# Designing a nanobody against an excinuclease ABC subunit C domain protein

The target is an excinuclease ABC, C subunit domain protein from Alteromonadales; the sequence may represent just one domain. The site spans strands, helices and loops, mixing hydrophobic side chains with polar ones.

Target sequence: MSEPLWFLYMIQCANGHLYTGVTLNIERRFKEHQSGGPKAAKFLRGKGPLLLVYNEAVGTQSEALKREIAIKRWSRAKKLALIG

Starting nanobody (VHH): QVQLVESGGGLVQPGGSLRLSCAASGFDFSKYAMNWVRQPPGKGLEWVSGIDGNYNIKTYADSVEGRFTIIRDNDKKMVYLQMTSLKTEDTAVYYCARYAGGLGGGNFRHEGQGTQVTVSS

The predicted pose of the binder on its target:
Amino acid sequence: MSEPLWFLYMIQCANGHLYTGVTLNIERRFKEHQSGGPKAAKFLRGKGPLLLVYNEAVGTQSEALKREIAIKRWSRAKKLALIG
Amino acid sequence: QVQLVESGGGLVQPGGSLRLSCAASGFDFSKYAMNWVRQPPGKGLEWVSGIDGNYNIKTYADSVEGRFTIIRDNDKKMVYLQMTSLKTEDTAVYYCARYAGGLGGGNFRHEGQGTQVTVSS
């Protein structure tokens, strides 16, 4: 079976904070975060409205996790340059 | 170079409707989320609505949800704000932007001159 394609994404919170994650399905994952339920990331709970501000296709899960780790270490200024 | 040109504003009565347009050029439009922000008279900028690049995920400020609709056309590199049931507190200069900076006036950038919406009886 071919390996599934992993995506990296960034969400902007109402207060301007940025969250980075990886997933197989951007739309499903965003809806989980937006719901604020047990599947939502702890960082995002209570911080709505949320906006999906960036996404990219990455590749394998390993590649996506490496990309996520790299971006999470970036300064806010560097993350803002990525999203426009 | 990045250019965002807003249009479609005007004078309307309370309860009226307007559709704002934003023409984008100079960047890979579908890659970026797009936002509407506004500046009421004598106040700072406030975020109104946003839409992601390619999943049609739309988000609205509480004050406009149910009344405003954000629409994106990646082929034409346009974003729109369909406003209905307009209220006097919707009076503001409206801008489109790639980065919204947050609801409470975080680091918000706008590229264009905006379009004036005035809601008055």

All structures and changes in binding described here are predicted, not measured. Numbering runs sequentially along each chain, without an antibody scheme.

Initially, binder A33 rests on target V53, D52 on L52, Y55 on I26 and I57 on F30. Binder W47, T59 and L103 gather around target P49, while binder Y32, R98, Y99 and R109 meet the target's C-terminal region. Each design modifies the current lead, the best sequence so far.

## 1. N to Q at position 54, G to D at position 104

Together, these mutations move predicted binding upward. Binder N54 only grazes target N55, whereas the longer glutamine hydrogen-bonds to it. Position 104 goes from brushing target A14 to a backbone-to-backbone hydrogen bond with it, and binder L103 gains target Q12. Either mutation could be responsible; both carry forward.

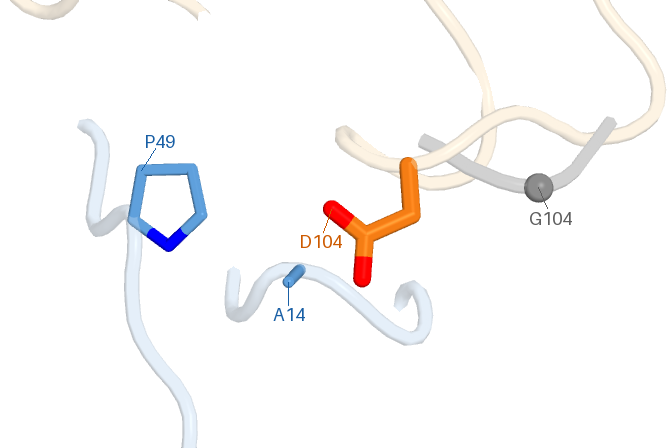
G to D at position 104, with the old residue gray, the new orange, and target A14 and P49 blue. Each close-up shows one of several predicted models, with close polar atoms joined by dashes; the text counts only contacts that most of the models share.

## 2. I to L at position 51

Relative to the current lead, this design is predicted to bind worse. Binder I51 hardly reaches target L51, yet the variant cannot be placed reliably. The contacts do not explain this; perhaps the β-branched isoleucine supports the nanobody's own structure. Isoleucine stays.

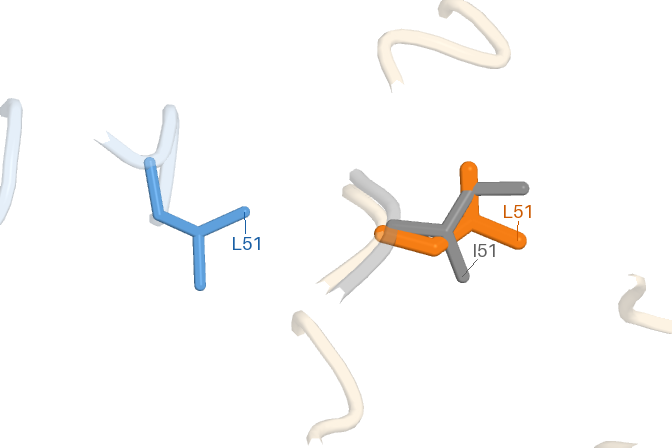
I to L at binder position 51, beside target L51.

## 3. I to E at position 51

With glutamate here, the complex is expected to be far less stable. Again a marginal contact with target L51 gives way to an uncertain pose. This position usually faces into a nanobody's core, where a charge would plausibly cost more than leucine does. The mutation is dropped.

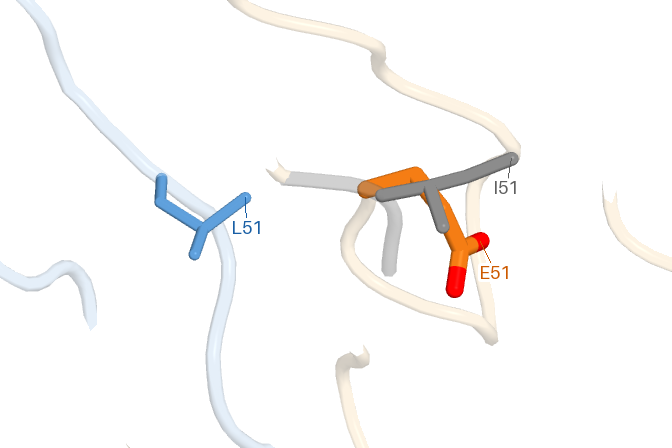
I to E at binder position 51, overlaid on the earlier pose with target L51.

## 4. I to L at position 57

The computed effect on binding is favorable. Isoleucine lies against target F30 alone; leucine keeps that contact and adds target K31 and L52. Branching one carbon farther out probably lets it cover more of this patch, where even lysine offers a nonpolar stem. This becomes the current lead.

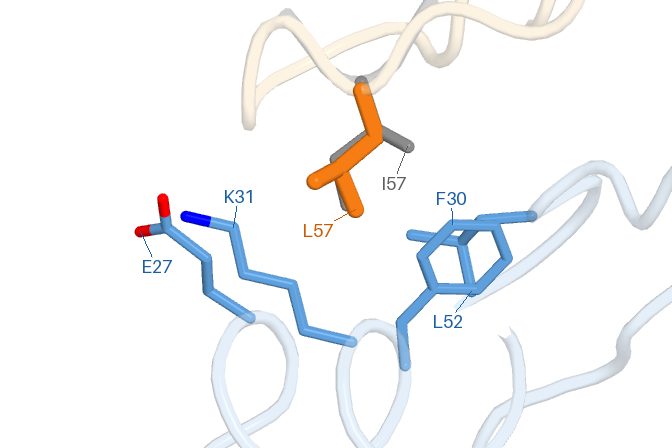
I to L at position 57, with target E27, F30, K31 and L52.

## 5. N to M at position 35, G to R at position 102

Modelled engagement of the target strengthens. Binder N35 only skims target L51, whereas methionine settles against it, a sensible hydrophobic match. Position 102 remains peripheral, trading faint contacts along target Q12 to G16 for faint ones with Q12 and R76.

Elsewhere, binder A33 gains target L51, binder Y99 gains target V53, and the binder's K58 backbone hydrogen-bonds to target Q34. Binder Y32 loses target I83, and binder L103 loses its packing and hydrogen bond with target A14. Both mutations are kept, their contributions unresolved.

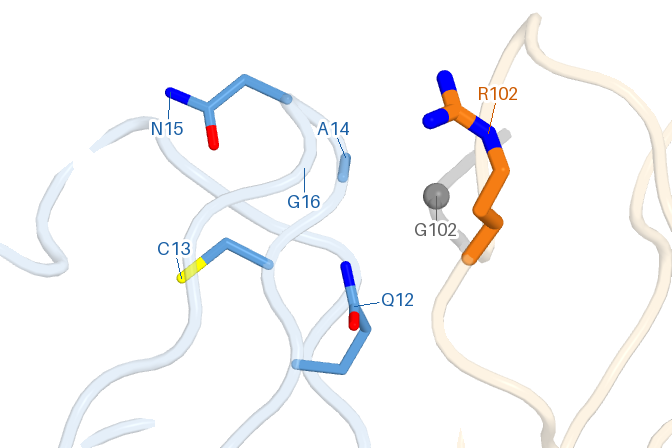
G to R at position 102, with target Q12, C13, A14, N15 and G16.

## 6. L to I at position 57

Predicted binding goes down with this reversion. In the current lead, leucine touches target E27, F30, K31 and L52. Isoleucine retains only E27 and F30, and the hydrogen bond from binder K58 to target Q34 disappears. Shape seems decisive between these isomers, and leucine stays.

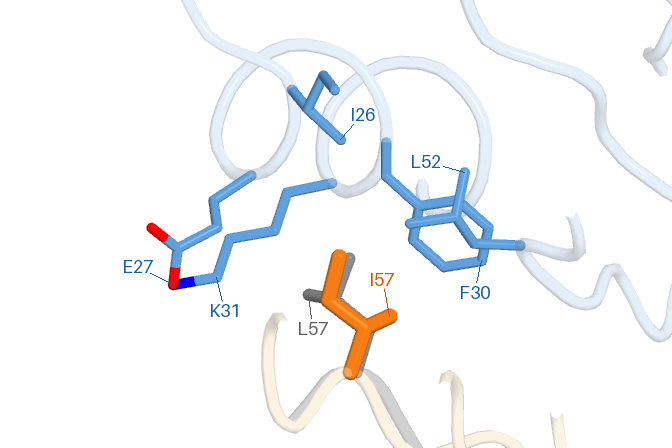
L to I at position 57, with target I26, E27, F30, K31 and L52.

## 7. A to E at position 33

Predicted binding moves sharply downward. Alanine nestles against target L51 and V53, while the glutamate variant finds no dependable pose. A larger, charged group probably fits poorly against that hydrophobic strand. Alanine is retained.

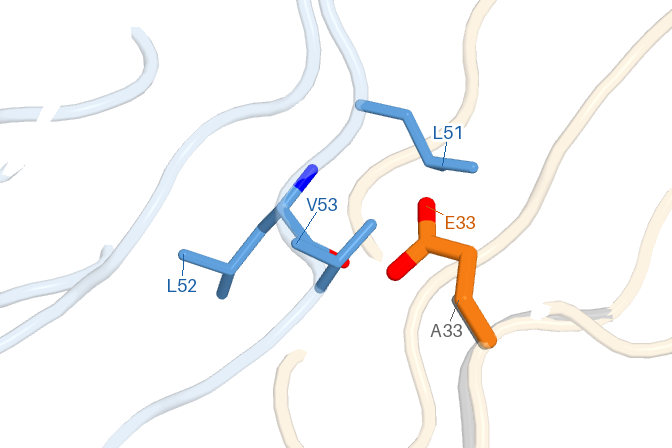
A to E at position 33, overlaid on the earlier pose with target L51, L52 and V53.

## 8. D to W at position 104

Compared with the current lead, this design is expected to bind about the same. Aspartate now only brushes target A14 and N15, while tryptophan lies against target A14 and P49. The added contact brings no evident benefit, so the mutation is not kept.

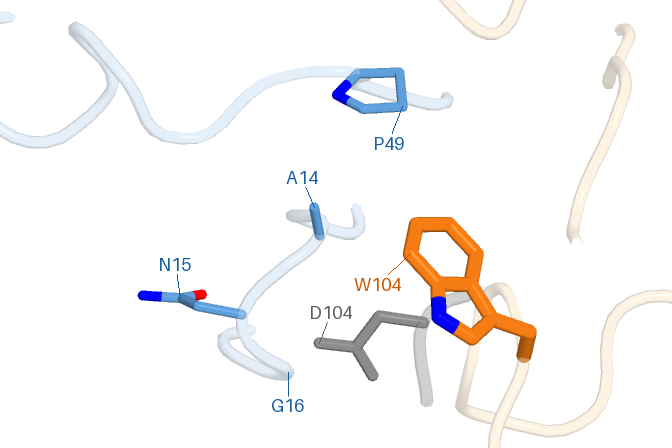
D to W at position 104, with target A14, N15, G16 and P49.

## 9. Y to R at position 55, D to T at position 104

With this pair, the modelled complex is much less stable. Binder Y55 normally leans on target I26 and L52, and binder D104 grazes target A14 and N15; the variant's placement is uncertain. Putting a charge on a hydrophobic patch is a plausible cause, but threonine's part is not isolated. Neither is adopted.

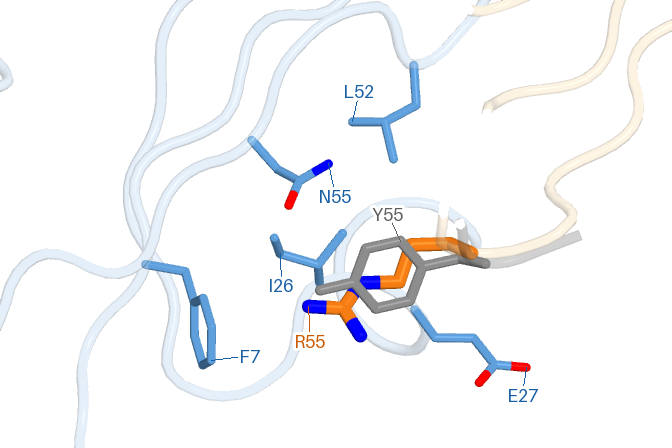
Y to R at position 55, overlaid on the earlier pose with target F7, I26, E27, L52 and N55.

## 10. L to I at position 57, D to L at position 104

The predicted effect is strongly unfavorable. Position 57 keeps only target F30, and binder L104 merely skims target Q12 and A14. Binder K58 loses its hydrogen bond to target Q34, and binder L103 loses target L51. The drop exceeds that of design 6, suggesting that L104 adds a cost in this combination. Both are discarded.

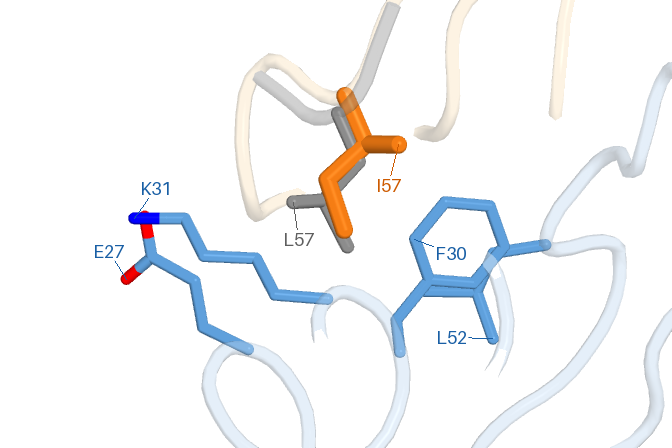
L to I at position 57, with target E27, F30, K31 and L52.

## 11. G to Y at position 50, L to K at position 57

Computed engagement weakens greatly, and no reliable pose emerges. Binder G50 lies just within reach of target L51 and may leave no room for a ring, while lysine may spoil leucine's fit around target F30 and L52. Either could account for the loss, and the current lead stands.

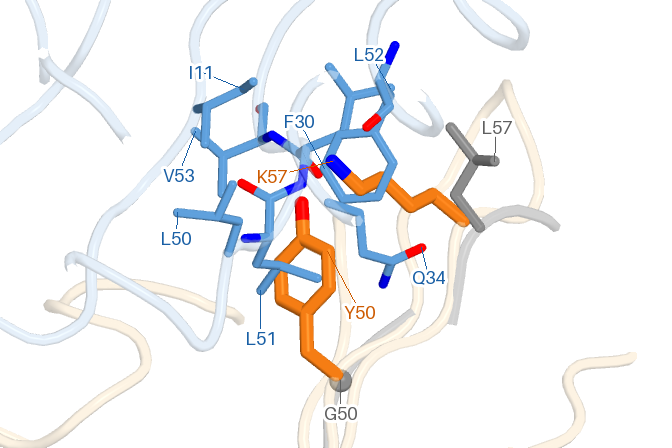
G to Y at position 50 and L to K at position 57, overlaid on the earlier pose with target I11, F30, Q34, L50, L51, L52 and V53.

## 12. D to A at position 104

Predicted binding goes up. Aspartate's glancing contacts with target A14 and N15 give way to no persistent contact, but neighboring binder L103 regains target A14. A small, uncharged residue may let the loop settle in a way that bulkier tryptophan and leucine do not. Alanine joins the current lead.

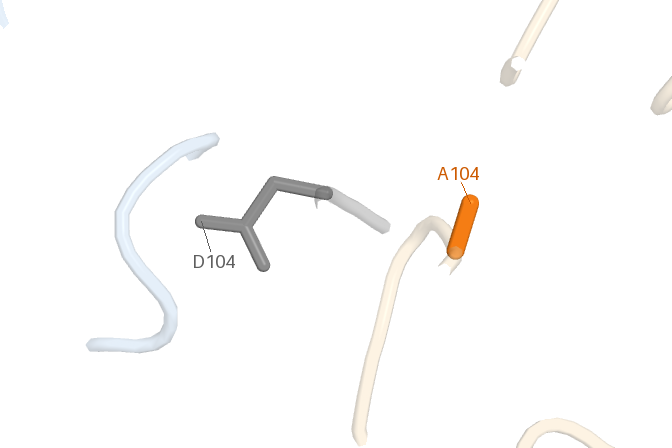
D to A at position 104, with the old binder overlaid on the new pose and no target residue near enough to draw.

## 13. Y to H at position 55

Expected binding shifts steeply downward. Tyrosine now rests on target I26 and N55, whereas the histidine variant has no trustworthy placement. Its smaller, more polar ring probably covers target I26 poorly. Tyrosine stays.

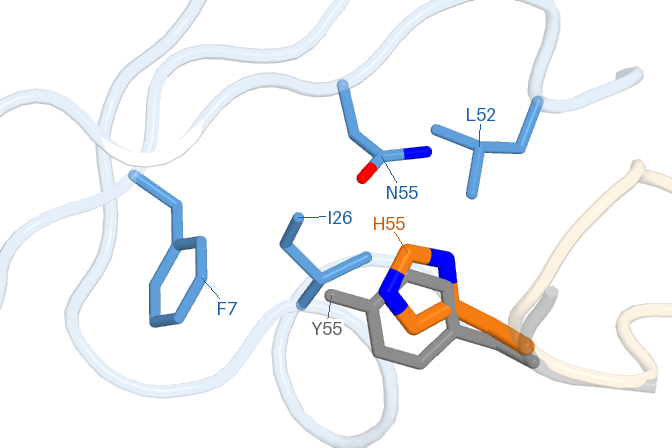
Y to H at binder position 55, overlaid on the earlier pose with target F7, I26, L52 and N55.

## 14. Y to F at position 55

Against the current lead, this design is predicted to bind worse. Phenylalanine keeps target I26 and N55 and adds L52, so lost contacts do not explain the result. The six-membered ring apparently preserves the pose, while tyrosine's hydroxyl may contribute something further. The mutation is dropped.

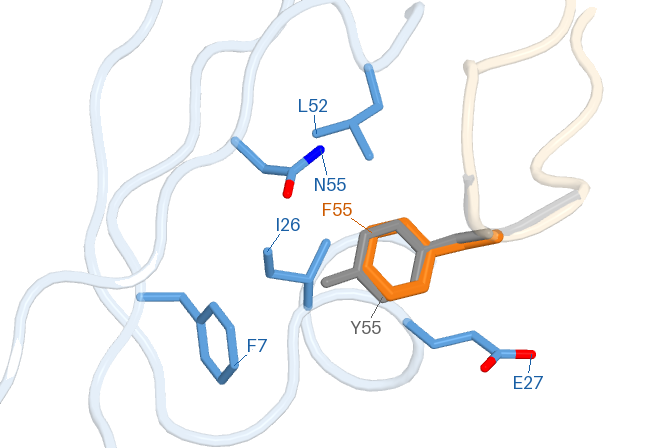
Y to F at binder position 55, with target F7, I26, E27, L52 and N55.

## 15. A to M at position 33, Y to L at position 99

Given both mutations, the complex is predicted to be far less stable. Binder A33 sits against target L51 and V53, while binder Y99 hydrogen-bonds to target Q12 and contacts Q12, V53 and I83. The variant's pose is unresolved. Methionine may crowd the strand, and leucine lacks tyrosine's ring and hydroxyl, but the effects cannot be separated. Neither is kept.

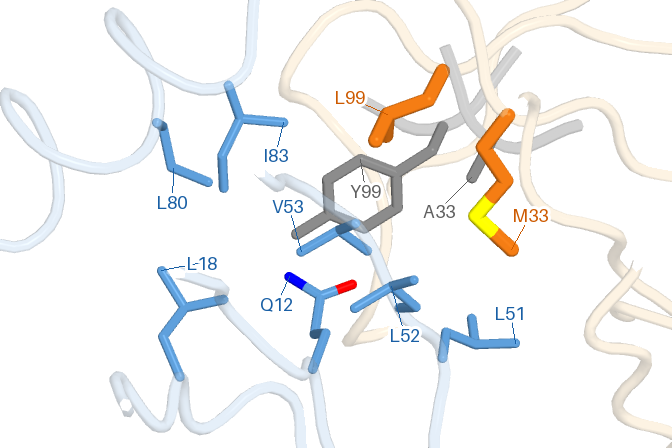
A to M at position 33 and Y to L at position 99, with target Q12, L18, L51, L52, V53, L80 and I83.

## 16. R to I at position 102

The modelled effect on binding is unfavorable. Arginine only grazes target Q12, and isoleucine makes no lasting contact. Binder Y55 gains target L52, but binder L103 loses target A14 and L51, suggesting an indirect cost through loop shape. Arginine stays.

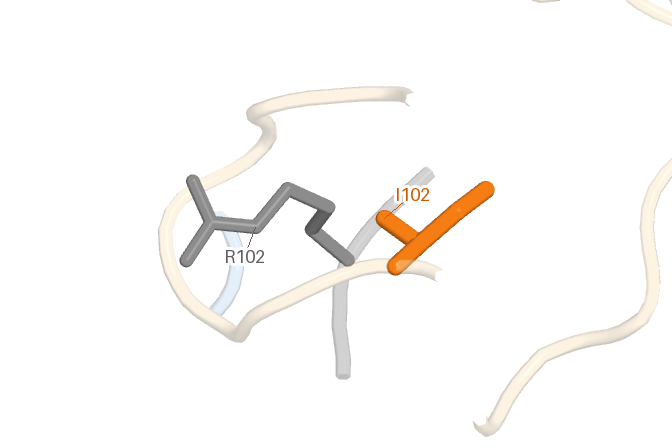
R to I at position 102, with the old binder overlaid on the new pose and no target residue near enough to draw.

## The resulting nanobody

Design 12 is the best overall, with a confidently modelled interface and far better predicted binding than the start. Its new residues are M35, Q54, L57, R102 and A104.

Final sequence: QVQLVESGGGLVQPGGSLRLSCAASGFDFSKYAMMWVRQPPGKGLEWVSGIDGQYNLKTYADSVEGRFTIIRDNDKKMVYLQMTSLKTEDTAVYYCARYAGRLAGGNFRHEGQGTQVTVSS

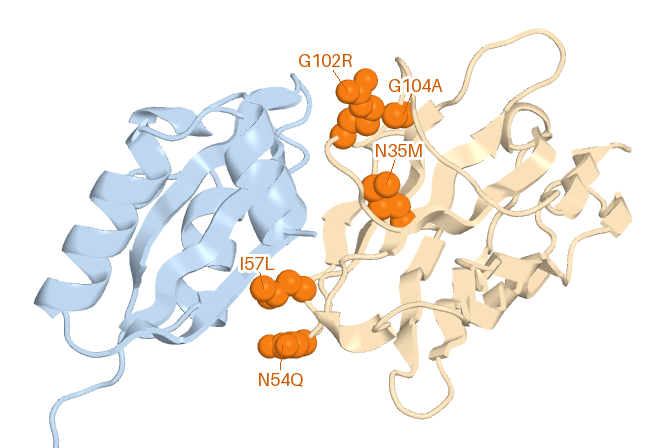
The whole final complex, with the target pale blue, the binder pale orange and side chains that differ from the start as orange spheres.

## What this target wants

The predictions favor close, largely hydrophobic coverage of target P49 to V53, supplied by binder A33, M35, W47, D52, T59 and L103, with T59 hydrogen-bonding to the target's L50 backbone. They favor leucine at binder position 57, bridging the target's F30 helix and L52, and tyrosine at 55 against target I26. Binder Y99 links target Q12, V53 and I83, though it is never varied alone. Around binder L103, alanine is preferred at 104 and arginine over isoleucine at 102.

They argue against glutamate at binder position 33, replacing binder I51 or Y55, and isoleucine at 57. Bulk at 33 or 50 and positive charge at 55 or 57 also look risky, although that evidence comes only from paired mutations.